User: The target is a ParA family protein from Bacillota: MKLKKSKKIMAYSTKGGVGKSTSLLTIAQYFSKKGYRICIIDADPQANLSKTILKDEVFKDEYLSMTDLFSAKVDCEKVHKAIYNVTDNLDIIGSSLALVNSEQLVRSNTMCDQGRIINKITQCIEDEYDIILLDFNPFPSLLTTNGFIASDFVIIPTTCDEWAADGVATTLSQIYQVIEGFGKEIKYKVLINQKSRNKDDRAFEEEINAQLNADQLFKTNIHYQAKPFKNKDICVTDFNKGNTTVGQEWQSVLDEIEREVLR

The starting nanobody is: QVQLVESGGGMVQPGGSLRLSCAASGFTFGSYGMSWVRRAPGKGPEWVSYITPRGSYTDYADSVKGRFTISRDNAKNTLYLQMNSLKPEDTALYYCARNGGSYHRGSLDIWGQGTQVTVSS

Where do they meet?

Expert: The modelled site spans target helix residues His80, Lys81 and Glu128, the strand around Asn85, and loop residues including Arg37, Asp88 and Asp130. Numbering is sequential along each chain. All structures and binding changes here are computed, and none is confirmed by experiment. Each mutant is compared with the parent sequence, the best design so far, and its swaps are kept only if it improves on that.

User: What do Ser31Tyr, Arg54Gln and Tyr57Thr do to the nanobody?

Expert: Predicted affinity falls sharply. In the parent sequence, Ser31 hydrogen-bonds to target Asn89, Arg54 forms a salt bridge with target Asp130, and Tyr57 rests against target His80. The mutant cannot be placed reliably, so its contacts are unknown.

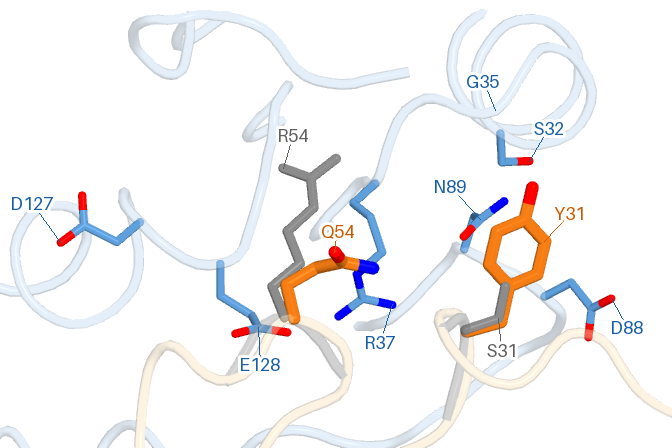
Arg54Gln and Ser31Tyr are overlaid on the earlier pose near target Arg37 and Asn89, with old side chains gray, new ones orange and target residues blue. Each close-up shows one of several predicted models, with close polar atoms joined by dashes; the text follows the consensus of the predictions, so the two can differ.

User: And Tyr57Leu with Ser102Thr?

Expert: This mutant is predicted to bind far worse. Leu57 still meets target His80 and Thr102 still meets target Tyr84, so the contacts do not explain the drop.

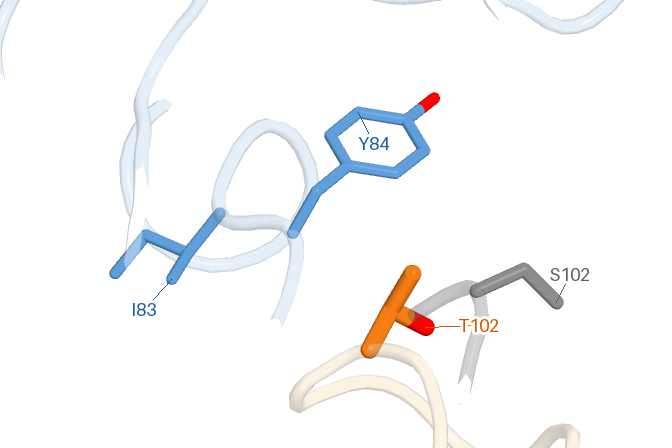
Ser102Thr is shown in the new pose beside target Ile83 and Tyr84.

User: What about Gly33His, in CDR1?

Expert: Predicted affinity falls. Glycine has no steady contact, and histidine only grazes target Ile83 and Asp91, while binder Gly101 loses its backbone hydrogen bond with target Asn85.

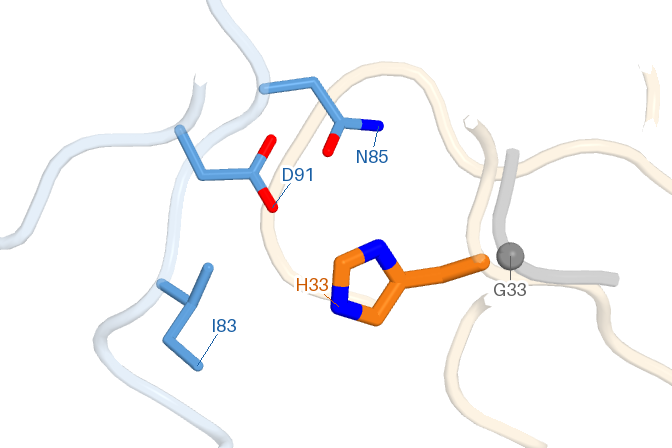
Gly33His appears with target Ile83, Asn85 and Asp91.

User: How do Ser56Gly, Arg105Pro and Leu108Phe fare?

Expert: The mutant is predicted to bind worse. Gly56 keeps a backbone hydrogen bond to target Glu128 but loses serine's side-chain bond and packing, a plausible cost. Neither Pro105 nor Phe108 steadily touches the target.

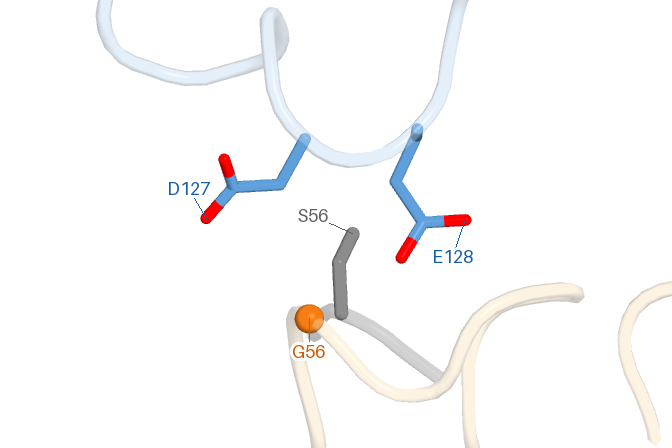
Ser56Gly is drawn beside target Asp127 and Glu128.

User: What about Gly55Asn with Gly100Lys?

Expert: Predicted affinity rises, and both swaps enter the parent sequence. In CDR3, Lys100 hydrogen-bonds to target Asn85 and the Val86 backbone, where glycine makes no steady contact. Position 55 only brushes target Glu128 either way, so lysine's reach may matter, though neither swap is isolated.

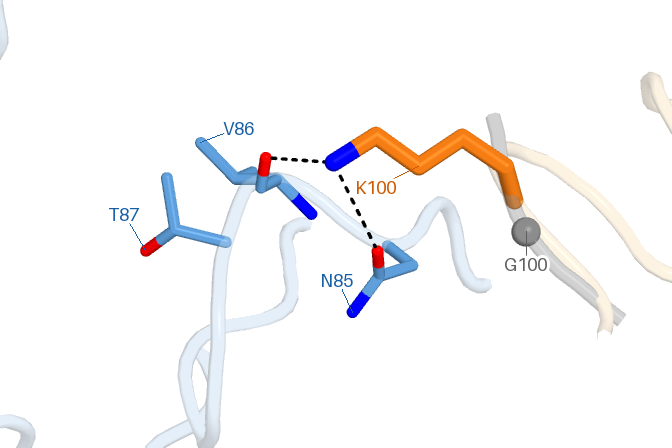
Gly100Lys is shown with target Asn85, Val86 and Thr87.

User: And Ser31Ile, Arg54Pro and Gly101Arg?

Expert: Binding is predicted to be far worse, with no dependable pose. Isoleucine lacks the hydroxyl that bonds to target Asn89, and proline lacks the charge that pairs with target Asp130. Arginine may also crowd Gly101's backbone contact with target Asn85.

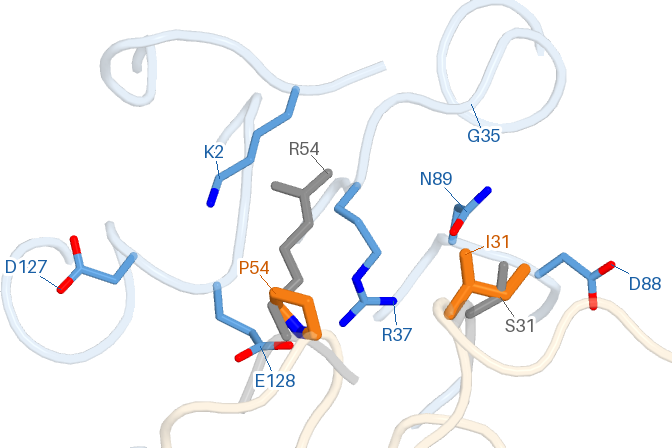
Arg54Pro and Ser31Ile are overlaid on the earlier pose near target Arg37, Asn89 and Glu128.

User: What happens with Pro53Tyr and Arg54Leu, in CDR2?

Expert: Predicted affinity falls steeply. Tyr53 adds packing and a hydrogen bond to target Asp91, but Leu54 loses the salt bridge to target Asp130 and contacts with Met1, Lys2 and Arg37. Binder Gly101 also loses its backbone bond. The losses apparently outweigh the gains.

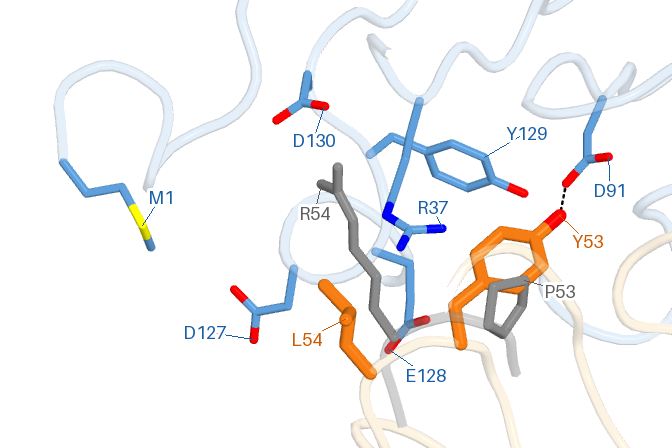
Arg54Leu and Pro53Tyr appear among target Arg37, Asp91 and Asp130.

User: How does Gly33His do in the current parent sequence?

Expert: It is again predicted to bind worse. Histidine merely skims target Arg37, Asp91 and Tyr129, perhaps adding bulk without hydrogen bonds to compensate.

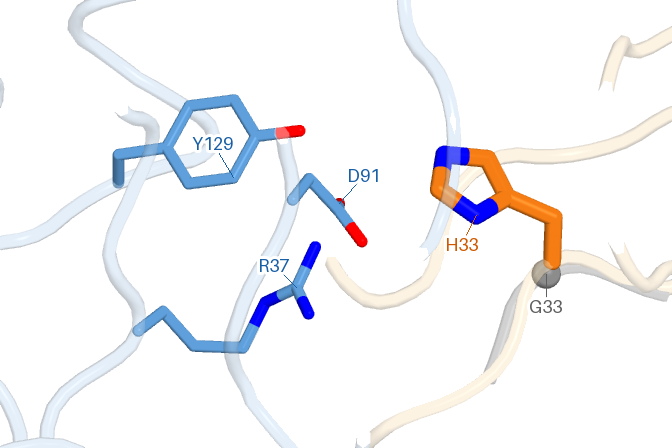
Gly33His is drawn with target Arg37, Asp91 and Tyr129.

User: What about Tyr32Arg, Pro53Arg and His104Ser?

Expert: Predicted affinity falls greatly, and the placement is uncertain. The original residues contact target Asp88, Arg37 and Lys81, respectively. Arg53 might be repelled by target Arg37, but the swaps cannot be separated.

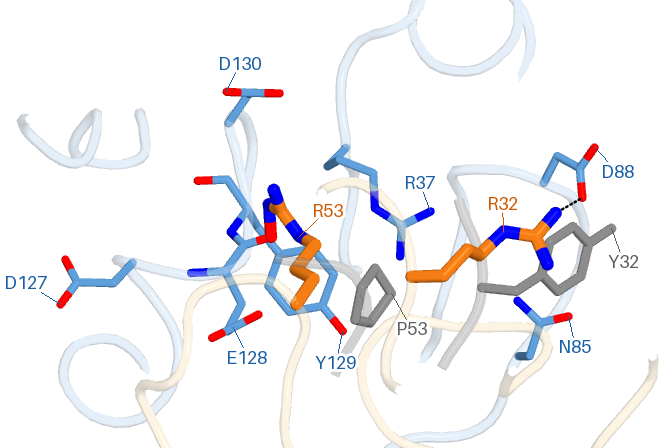
Pro53Arg and Tyr32Arg are shown near target Arg37 and Asp88.

User: And Tyr57Thr alone?

Expert: This mutant is predicted to bind far worse. Tyr57 lies against target Glu77 and His80, whereas Thr57 hydrogen-bonds to target Thr170 in a different pose. The broad aromatic ring probably helps seat CDR2 against the helix.

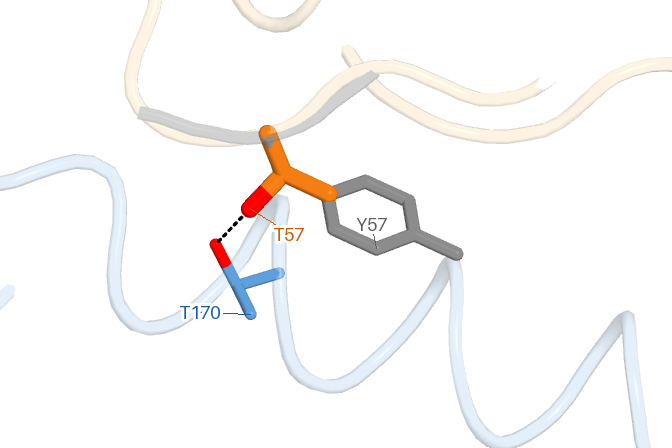
Tyr57Thr is shown in the new pose beside target Thr170.

User: What do Thr52Asn, Ser102Trp and Arg105Leu do?

Expert: Predicted affinity falls sharply, and no trustworthy pose emerges. The swaps replace Thr52, which bonds to target Glu128, Ser102, which bonds to the target Lys81 backbone, and Arg105, which pairs with target Glu57. Leucine cannot supply that charge, and tryptophan may be too bulky.

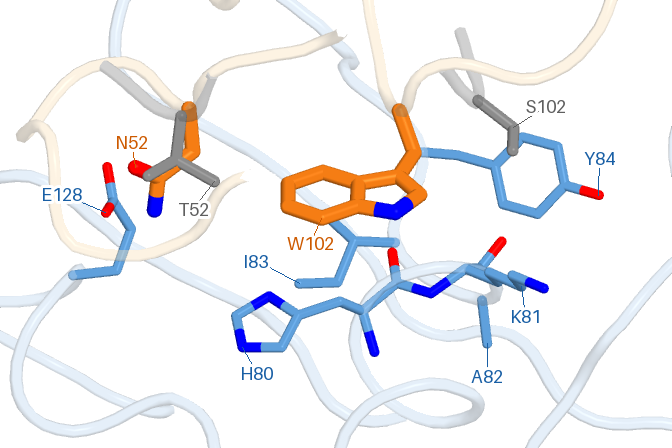
Ser102Trp and Thr52Asn are overlaid on the earlier pose near target Lys81, Tyr84 and Glu128.

User: And Pro53Ala?

Expert: It is predicted to bind better and joins the parent sequence. Ala53 keeps the packing against target Arg37 and adds a backbone hydrogen bond to Glu128, probably using the amide hydrogen that proline lacks. Binder Ser31 and Tyr32 gain contacts too, although Ser56 loses its backbone bond and Tyr57 leaves target Glu77.

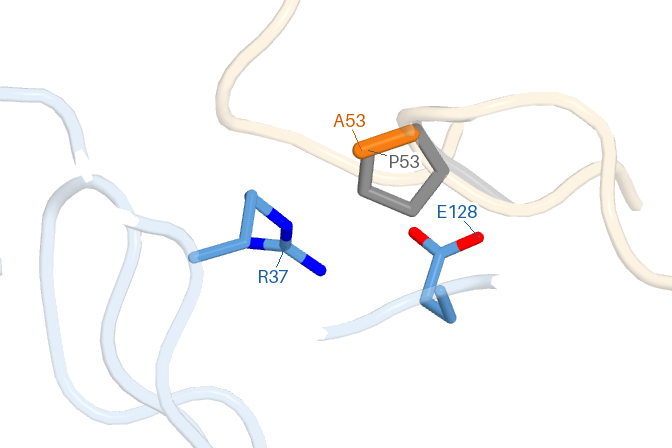
Pro53Ala appears with target Arg37 and Glu128.

User: How about Ser56Ile, Lys100Tyr and Arg105Tyr?

Expert: Much worse binding is predicted, without a reliable pose. The original side chains hydrogen-bond to target Glu128 and the backbones of Val86 and Glu62. Branched or aromatic replacements may fit these polar spots poorly.

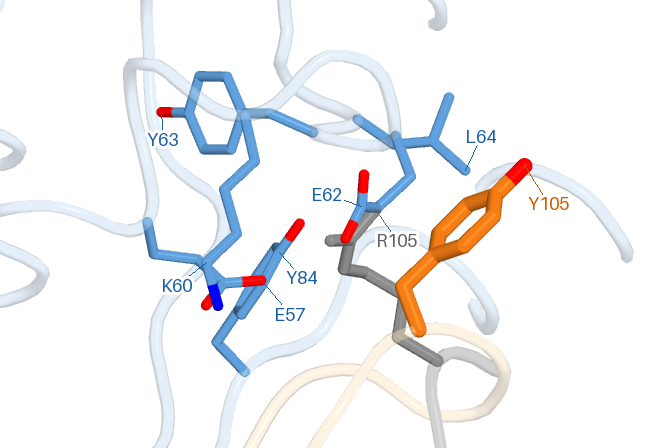
Arg105Tyr is drawn near target Glu57, Glu62 and Tyr84.

User: And Tyr32Phe with Ser102Arg?

Expert: Predicted affinity falls a long way. Phe32 still touches target Asp88 but, lacking a hydroxyl, loses the hydrogen bonds to it. Binder Lys100 also loses its bond to target Val86. New bonds, including one from Arg102 to the target Glu62 backbone, seem not to compensate.

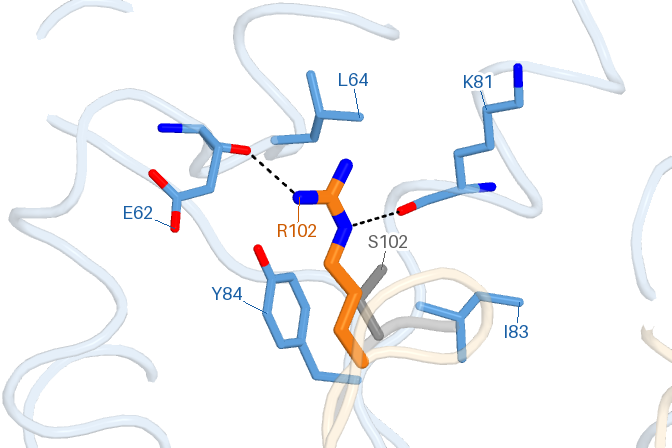
Ser102Arg is shown with target Glu62, Lys81 and Tyr84.

User: What about Gly33His, Asn55Gly and Leu108Phe?

Expert: Predicted affinity rises, making this the parent sequence. His33 now hydrogen-bonds to target Asp91 and Tyr129 and rests against Glu128. Binder Thr28 gains a bond to target Asp88, and Lys100 replaces Gly101 in pairing with the target Asn85 backbone. Position 55 still only grazes the target, and 108 has no steady contact. Ala53 may let histidine settle where it previously could not, but no mutant isolates that effect.

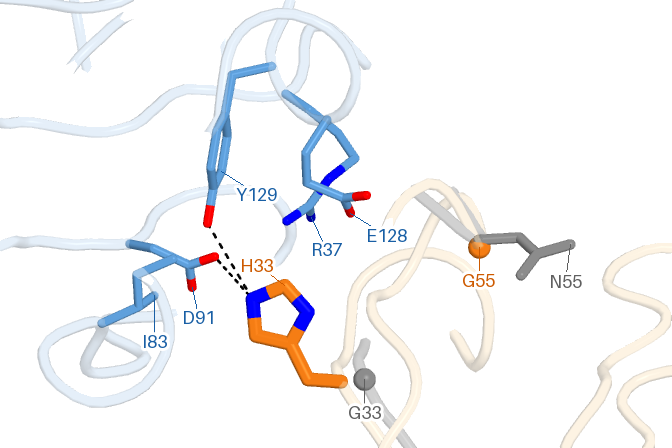
Gly33His and Asn55Gly appear with target Asp91, Glu128 and Tyr129.

User: What do Thr52His and Lys100Val do?

Expert: The mutant is predicted to bind far worse and has no credible placement. Histidine may not fit where Thr52 bonds to target Glu128, and valine may disturb Lys100's pairing with target Asn85.

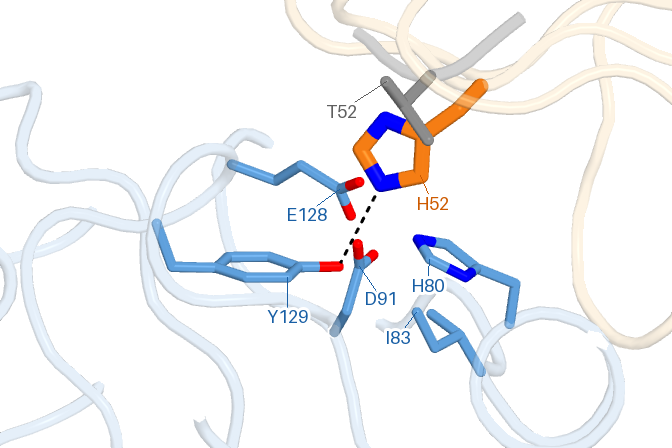
Thr52His is drawn near target His80, Glu128 and Tyr129.

User: And Lys100Ala with Ser102Gly?

Expert: Predicted affinity falls steeply. Ala100 loses the bonds to target Asn85, and Gly102 loses the bond to the target Lys81 backbone. Binder Thr28 and His33 also lose hydrogen bonds, suggesting that CDR3 helps hold CDR1 in place.

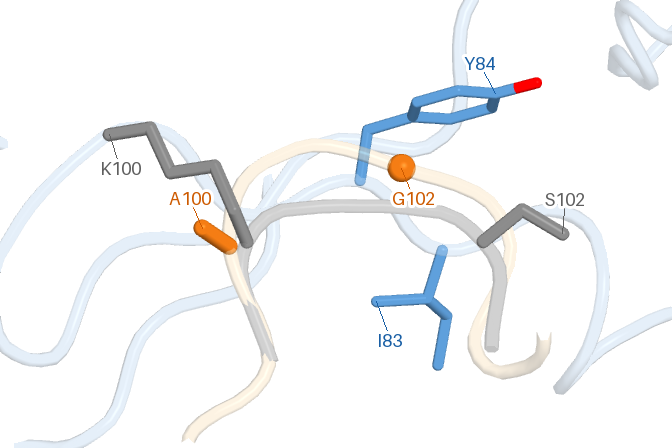
Ser102Gly and Lys100Ala are shown in the new pose near target Ile83 and Tyr84.

User: Which design comes out best overall?

Expert: The one carrying Gly33His, Pro53Ala, Gly100Lys and Leu108Phe, with position 55 back to glycine. It is predicted to bind far better than the start, and its interface is confidently modelled.

Its sequence is: QVQLVESGGGMVQPGGSLRLSCAASGFTFGSYHMSWVRRAPGKGPEWVSYITARGSYTDYADSVKGRFTISRDNAKNTLYLQMNSLKPEDTALYYCARNKGSYHRGSFDIWGQGTQVTVSS

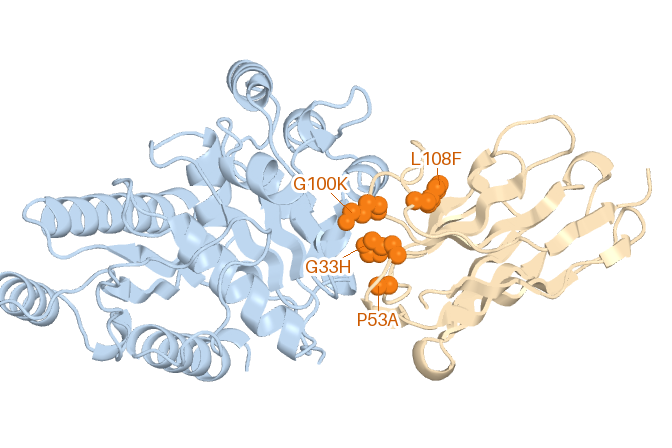
The final complex has the target pale blue, the binder pale orange and side chains that differ from the start as orange spheres.

User: What does this target want from a binder?

Expert: The predictions favor hydrogen-bond donors facing its acidic residues and exposed backbone. In CDR2, that means small hydroxyl side chains at 52 and 56 and alanine at 53 around target Glu128, arginine at 54 for target Asp130, and tyrosine at 57 against target His80.

In CDR1, they favor Ser31 and Tyr32 beside target Asn89 and Asp88, and His33 only where it can bond to target Asp91 and Tyr129. In CDR3, they favor Lys100 and Ser102 along the target backbone at Asn85 and Lys81, with Arg105 against target Glu62.

They disfavor shrinking Tyr57, stripping these polar groups, or enlarging 52, 56 and 102, although much of that evidence comes from combined swaps.